Side-chain choices in a nanobody designed against a DUF2283 protein

The target is a DUF2283 domain-containing protein from Actinomycetota.

Target sequence: MAEISVKVDDSGGAYISLAAGEVRDSVQLDELEDAGRIAALESLVLHFDFYGRLIAVEVTSSASSALPPGLLDQAE

Starting nanobody, numbered sequentially along the chain: QVQLQESGGGLVQPGGSLRLSCAASGSIVSDYVTGWYRQDPGKGRELVALISPGGGTNYAGSVKGRFTISRDNAKNTVYLEMSSLKPEDTAVYYCNAARQVDSIDIERFWGQGTQVTVSS

The predicted pose of the binder on its target:
Amino acid sequence: MAEISVKVDDSGGAYISLAAGEVRDSVQLDELEDAGRIAALESLVLHFDFYGRLIAVEVTSSASSALPPGLLDQAE
Amino acid sequence: QVQLQESGGGLVQPGGSLRLSCAASGSIVSDYVTGWYRQDPGKGRELVALISPGGGTNYAGSVKGRFTISRDNAKNTVYLEMSSLKPEDTAVYYCNAARQVDSIDIERFWGQGTQVTVSS
């Protein structure tokens, strides 16, 4: 019963699904003060279900520099 | 099968306005995280704006205050209202829709893109 998946797209983004569910709300992190110091924050989007639980993490660009290699090896 | 068709691009002077439309068929667009991306030739794409099924909106910092994303559920269409356009907004704009339902699989669809050119 695999509950975590990683998909990488041709444009360098990635979608990390943490659990089954329907996305209700999404939050982009690029407005955080630390985004000037932590580059990954500029491309991160968090996806939440109806209960406010995190069910996916998306990297909209540059996933190879934003995510650890071991996680990306699970992609496809 | 979902098809996304963008329209509304064109040539406009700096300071001008455009409204992009993304008409969806084959599925209800309000069930998707829908958004606009833009891309310069030879570069990766950049997220511009998102609208979630719950109605929340997100914007890239470079467009916040100038661009507005919205959704008309009756027309199954997502819009990007662009104002105060600058030469750096020149790009091909792509509509994207994605969802995850009852599984860890994600469905993702792209439109073919519409060119926006801002120059004098």
């Amino acid at each position: 019963m695999a509950e975590i998946s990683v998909k990488v797209d041709d444009s360098g983004g990635a979608y990390i699904s943490l659990a089954a569910g329907e996305v209700r709300d999404s939050v982009q992190l690029d407005e955080l003060e630390d985004a000037g110091r932590i580059a990954a924050l500029e491309s991160l989007v968090l996806h939440f279900d109806f209960y406010g639980r995190l069910i996916a993490v998306e990297v909209t660009s540059s996933a190879s520099s934003a995510l650890p290699p071991g996680l990306l090896d699970q992609a496809e | 099968q979902v098809q996304l068709q963008e329209s509304g691009g064109g040539l406009v002077q700096p300071g001008g306005s455009l409204r992009l439309s993304c008409a969806a068929s084959g599925s209800i667009v309000s069930d998707y995280v829908t958004g606009w991306y833009r891309q310069d030739p030879g570069k990766g794409r950049e997220l511009v704006a998102l609208i979630s099924p719950g109605g929340g909106t997100n914007y890239a910092g470079s467009v916040k205050g100038r661009f507005t994303i919205s959704r008309d559920n009756a027309k199954n269409t997502v819009y990007l209202e662009m104002s105060s356009l600058k030469p750096e907004d020149t790009a091909v704009y792509y509509c994207n829709a994605a969802r995850q339902v009852d599984s860890i699989d994600i469905e993702r669809f792209w439109g073919q893109g519409t060119q926006v050119t801002v120059s004098s």

All structures and binding outcomes described here are computed predictions, not measurements.

The first candidate, N58G/A98L, is predicted to bind better than the starting design. In the binder's CDR2, Asn58 hydrogen-bonds to the backbone of target Ser26 and Gln28, whereas glycine only grazes the target. In CDR3, Leu98 reaches target Tyr15, which alanine does not. Binder Leu47 also gains a backbone hydrogen bond to target Gln28, so losing the asparagine may let the surfaces settle closer. Both edits are carried forward.

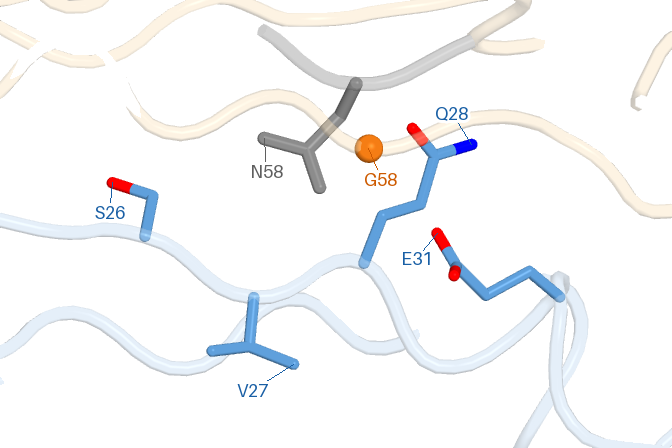
N58G beside target Ser26, Val27, Gln28 and Glu31, with the old side chain gray, the new one orange and target residues blue. Each close-up shows one of several predicted models, with close polar atoms joined by dashes; the text goes by what most predictions agree on, which may be fewer bonds.

G54S/I104G is also predicted to bind better. Binder Ser54 keeps the backbone pairing with target Arg24 and adds a hydrogen bond to Asp25, a natural partner for a hydroxyl. Gly104 gives up the isoleucine's contact with target Ser5 and backbone bond to Lys7, and only brushes Ser17. The new bond may outweigh these losses, but the edits cannot be separated. This candidate becomes the running best.

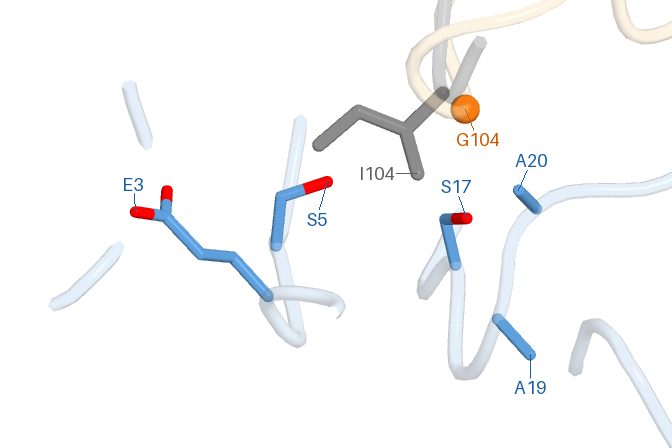
I104G with target Glu3, Ser5, Ser17, Ala19 and Ala20.

With S52H/S54F, predicted binding is far worse. Binder His52 lies along target Arg24 to Ser26 and bonds to Ser26, but loses the serine's bond to the Arg24 backbone. Phe54 loses both the backbone pairing with Arg24 and the bond to Asp25. The rings probably push CDR2 out of register with this target strand.

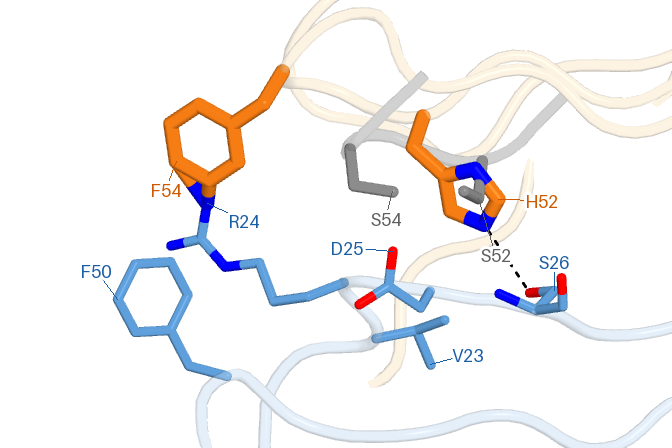
S52H/S54F with target Val23, Arg24, Asp25, Ser26 and Phe50.

P53L/G104I is predicted to bind worse than the running best. Binder Leu53 retains the proline's contact with target Arg24 and adds a backbone hydrogen bond to it, while Ile104 rests more firmly on target Ser17. These contacts do not explain the decline, though losing proline's rigidity could contribute.

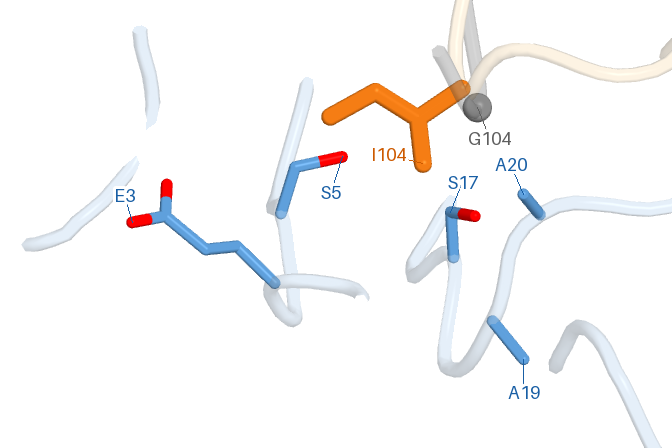
G104I with target Glu3, Ser5, Ser17, Ala19 and Ala20.

The prediction for P53L/Y59T is likewise worse binding. Binder Leu53 now spreads across target Glu22, Val23 and Arg24. Thr59 retains only part of the tyrosine's backbone bonding, holding target Glu31 but releasing Gln28, and binder Lys64 loses its salt bridge to Glu31. The looser grip here is a plausible cause, although Leu53 may share the blame.

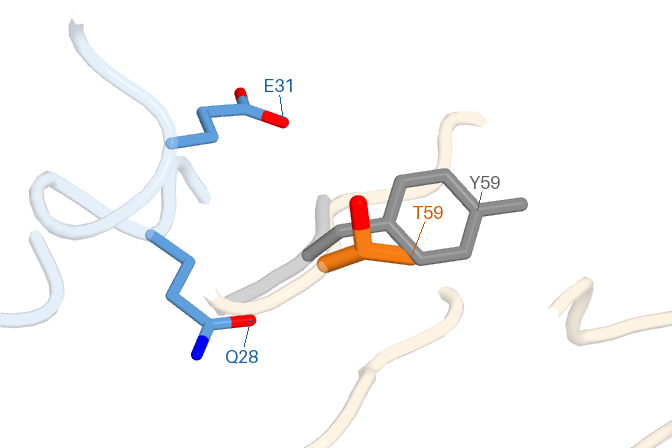
Y59T with target Gln28 and Glu31.

S52D/D105Y is predicted to bind far worse. The complex cannot be modelled reliably, so any explanation rests on the old contacts. Binder Ser52 lies against target Asp25, where another carboxylate would probably be repelled, and tyrosine cannot reproduce the salt bridge from binder Asp105 to target Lys7.

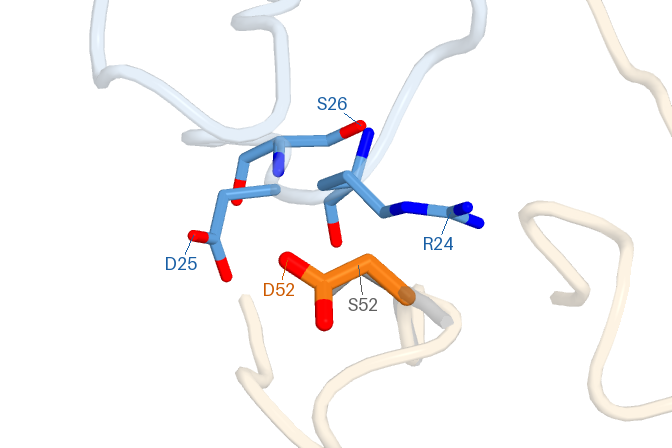
S52D, laid onto the earlier design's pose, with target Arg24, Asp25 and Ser26.

For L50V/R108K, binding is predicted to be worse. Binder Leu50 spans target Ser26, Gln28 and Val45, but the shorter valine only skims Gln28. Lys108 preserves the arginine's salt bridge to target Glu58 and adds another to Asp9, which makes the lost hydrophobic contact the likelier cause.

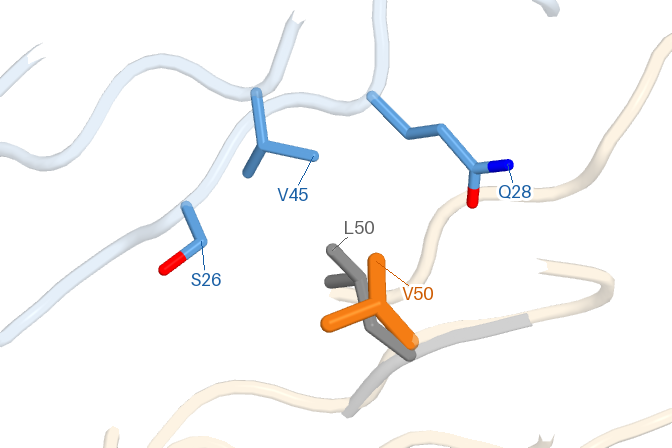
L50V with target Ser26, Gln28 and Val45.

I106V/R108K leaves predicted binding about the same, and the running best stands. Binder Val106 meets target Tyr15 as isoleucine does, and Lys108 again pairs with target Asp9 and Glu58. Lysine thus appears an adequate substitute for arginine, which points further to Val50 as the previous candidate's weakness.

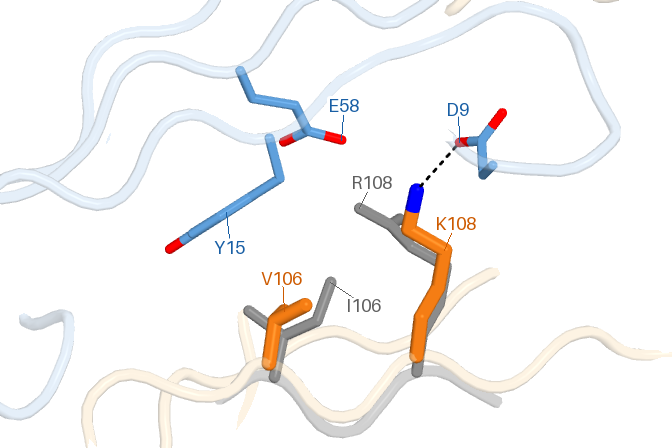
I106V/R108K with target Asp9, Tyr15 and Glu58.

V33I/S54I also makes little difference to predicted binding and is not retained. In the binder's CDR1, Ile33 keeps the contact with target Val23 and extends to His47. Ile54 trades the hydrogen bond to target Asp25 for simple contact but preserves the backbone pairing with Arg24. The serine hydroxyl therefore seems dispensable, unless Ile33 compensates for it.

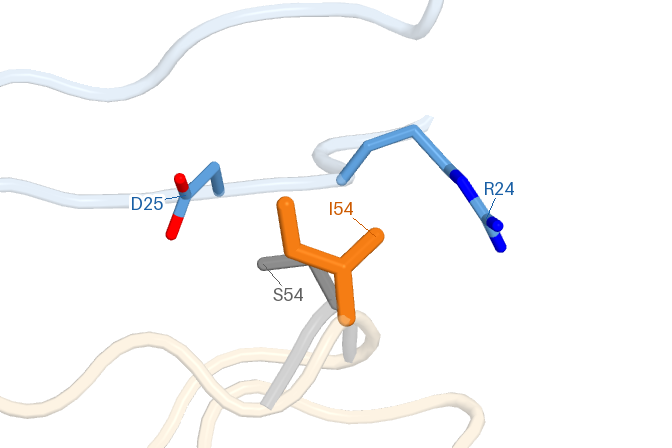
S54I with target Arg24 and Asp25.

S52Y/S54G is predicted to bind far worse, and no dependable arrangement of the complex emerges. Glycine removes binder Ser54's bond to target Asp25, but earlier designs accommodate Gly54. Suspicion falls mainly on Tyr52, whose ring is probably too large for the serine's place beside target Arg24 and Asp25.

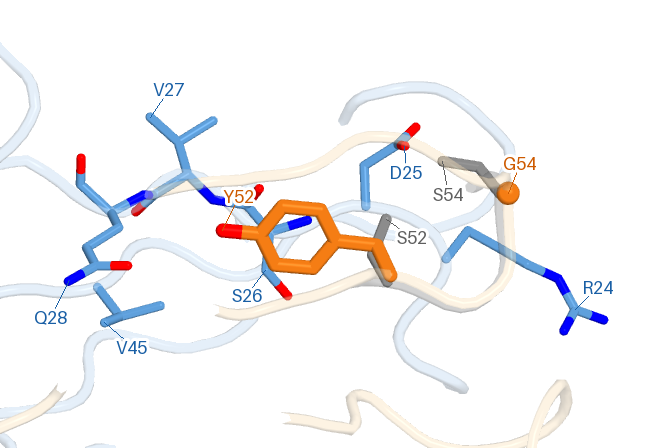
S52Y/S54G, laid onto the earlier design's pose, with target Arg24 through Gln28 and Val45.

S52A/I106P is predicted to bind better. Binder Ala52 stays against target Asp25 without the serine's bond to the Arg24 backbone, suggesting that small size matters more here than polarity. Pro106 contacts target Lys7 as well as Tyr15 and may stiffen CDR3, while binder Gln100 gains contact with target Val23. Neither edit can be credited alone, and both enter the running best.

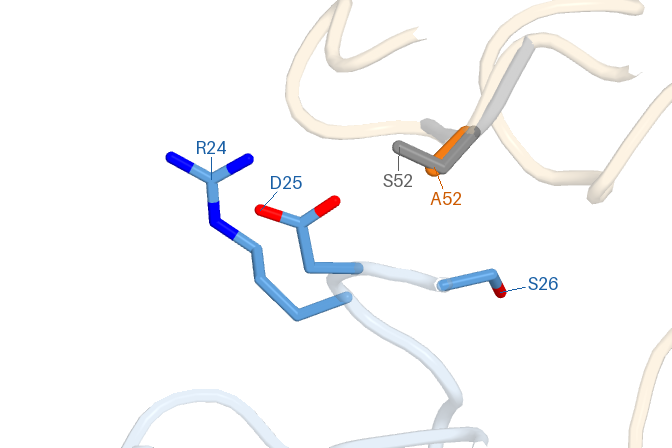
S52A with target Arg24, Asp25 and Ser26.

Far worse binding is predicted for L50D/R108H, which yields no trustworthy model of the complex. Aspartate puts a charge where binder Leu50 covers target Val45 and its neighbors. Histidine, shorter than arginine and mostly uncharged, is unlikely to maintain the salt bridge to target Glu58. Either change could be damaging.

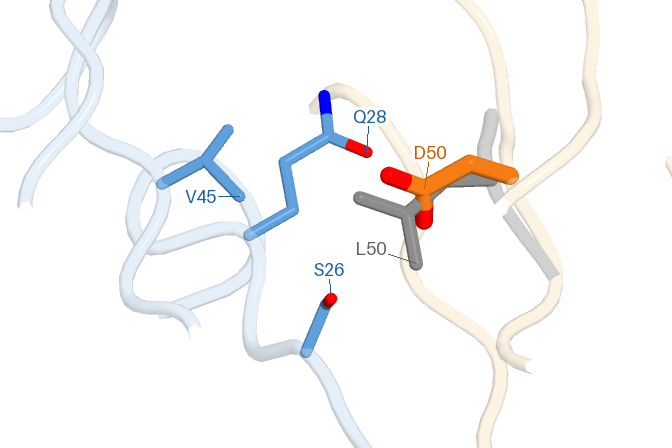
L50D, laid onto the earlier design's pose, with target Ser26, Gln28 and Val45.

With P53V/D105H, predicted binding is essentially unchanged, so the running best is kept. Binder Val53 rests on target Arg24 as proline does. His105 leaves target Lys7 and makes only glancing contact with Ser5 and Glu76. Neither the proline ring at 53 nor the negative charge at 105 appears essential.

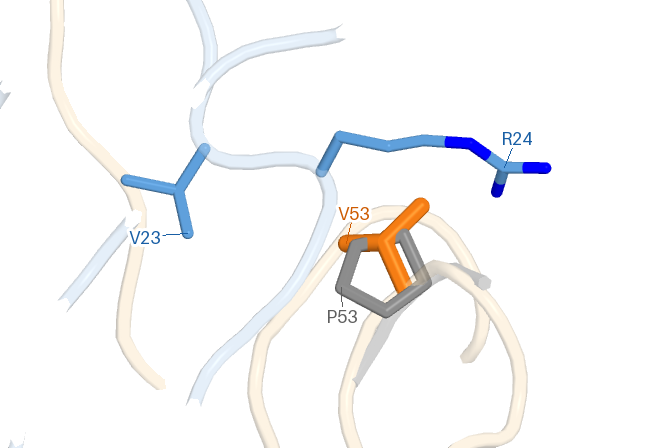
P53V with target Val23 and Arg24.

G58L/Q100R is predicted to bind far worse, with the binder's placement left uncertain. Leucine adds bulk where binder Gly58 passes close to target Gln28 and Glu31. Binder Gln100 hydrogen-bonds to target Tyr15 and the backbone of Ala19 and Gly21, an arrangement that the longer, charged arginine probably cannot match.

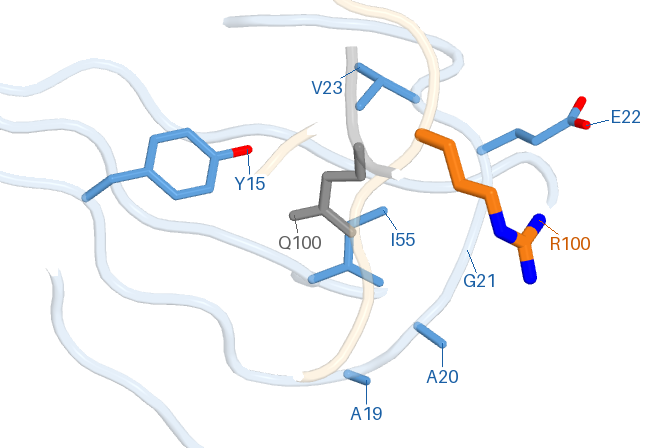
Q100R with target Tyr15, Ala19 through Val23, and Ile55.

The candidate S54D/G56V is predicted to bind worse. Binder Asp54 keeps the backbone pairing with target Arg24 but replaces the hydrogen bond to Asp25 with a close approach of like charges. Val56 also presses against Asp25, which glycine hardly reaches. Repulsion is a likely explanation, though crowding by valine may contribute.

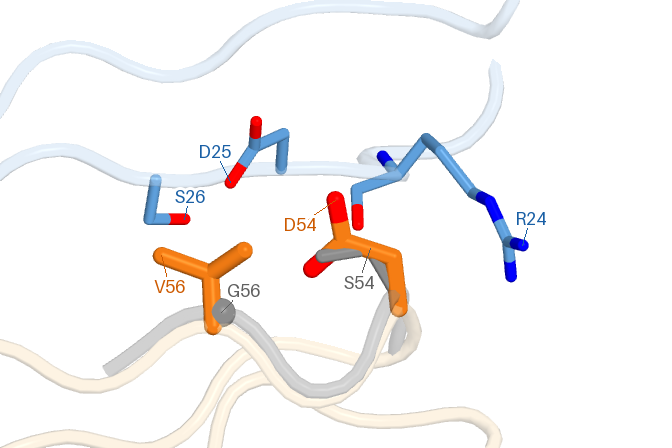
S54D/G56V with target Arg24, Asp25 and Ser26.

Predicted binding becomes far worse with G58A/R108Y. Binder Ala58 sits against target Gln28, while neighboring Tyr59 loses backbone bonds to target Gln28 and Glu31, and binder Leu50 loses contact with Gln28. Even a methyl group may wedge this region apart. Tyr108 also reduces the salt bridge with target Glu58 to a neutral hydrogen bond, so the cost may be shared.

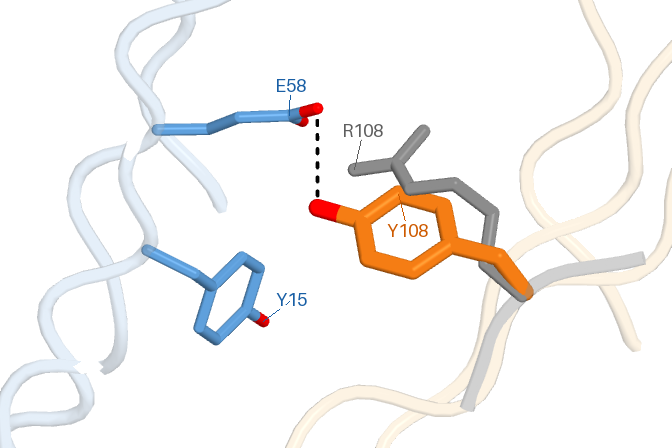
R108Y with target Tyr15 and Glu58.

L50T/Q100V, too, is predicted to bind far worse. Binder Thr50 falls short of target Ser26 and Val45, as valine does. Val100 loses the glutamine's hydrogen bonds and only brushes target Tyr15, Gly21 and Val23, and binder Leu98 slips off Tyr15. Both shorter side chains appear to leave gaps.

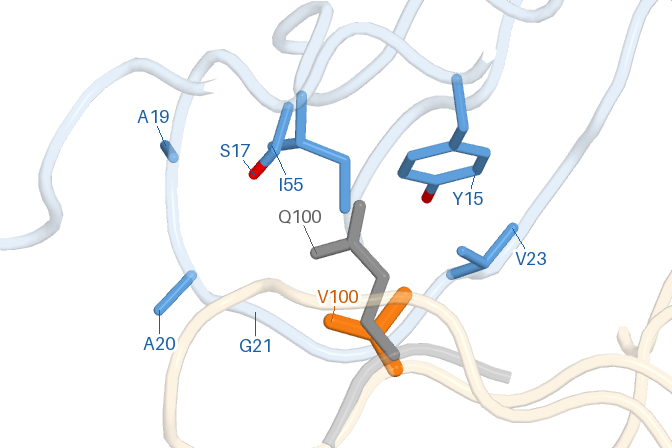
Q100V with target Tyr15, Ser17, Ala19, Ala20, Gly21, Val23 and Ile55.

For P53V/Q100W, the prediction is far worse binding. Binder Val53 still meets target Arg24 and is tolerated in an earlier candidate, which implicates the tryptophan. Trp100 lies against target Tyr15, Val23, His47 and Ala56 but makes none of the glutamine's hydrogen bonds, and binder Val33 loses contact with target Val23. Hydrophobic bulk seems a poor exchange for well-placed polar bonds.

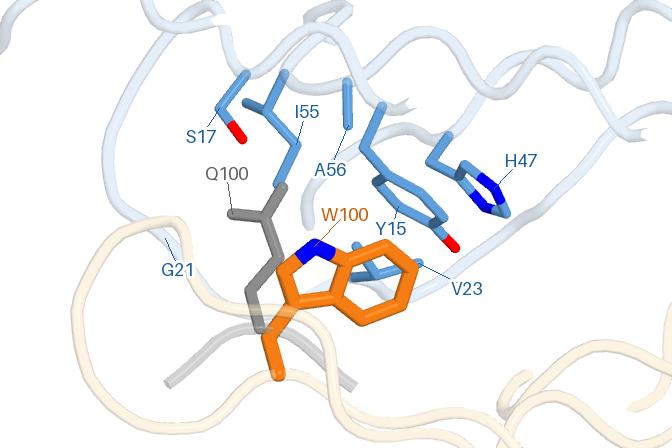
Q100W with target Tyr15, Ser17, Gly21, Val23, His47, Ile55 and Ala56.

The best design overall carries S52A/G54S/N58G/A98L/I104G/I106P. It is predicted to bind far better than the starting nanobody, with moderate confidence in the modelled interface.

Final sequence: QVQLQESGGGLVQPGGSLRLSCAASGSIVSDYVTGWYRQDPGKGRELVALIAPSGGTGYAGSVKGRFTISRDNAKNTVYLEMSSLKPEDTAVYYCNALRQVDSGDPERFWGQGTQVTVSS

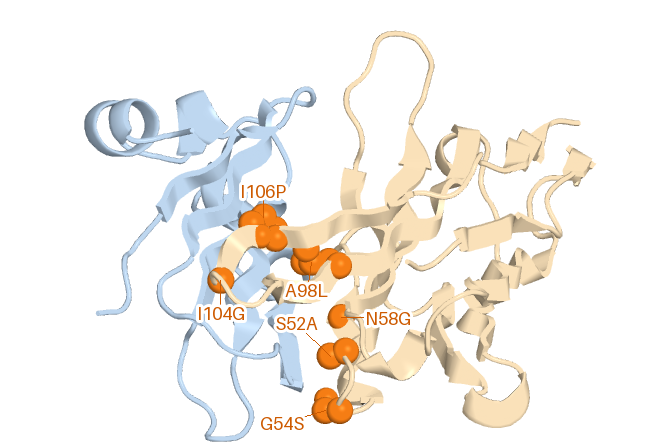
The whole final complex, with the target pale blue, the binder pale orange and side chains that differ from the start as orange spheres.

The predictions favor a binder whose CDR2 and adjoining framework lie close along the target from Arg24 to Glu31, held by backbone hydrogen bonds from binder positions 47, 54, 59 and 61. This fit appears to need a small, uncharged residue at 52, glycine at 58 and the reach of leucine at 50 toward target Val45. Tyrosine is best kept at 59, while proline or valine serves at 53, and serine or isoleucine at 54.

In CDR3, the predictions favor glutamine at 100 to bond with target Tyr15 and the Ala19 to Gly21 loop, nonpolar residues at 98 and 106 against Tyr15, and arginine or lysine at 108 opposite target Glu58. Glycine suffices at 104. They disfavor rings at 52, acidic side chains facing target Asp25, added bulk at 58, shorter residues at 50, replacement of Gln100 and loss of the positive charge at 108. Because the edits come in pairs, these preferences remain inferences, strongest where several candidates agree.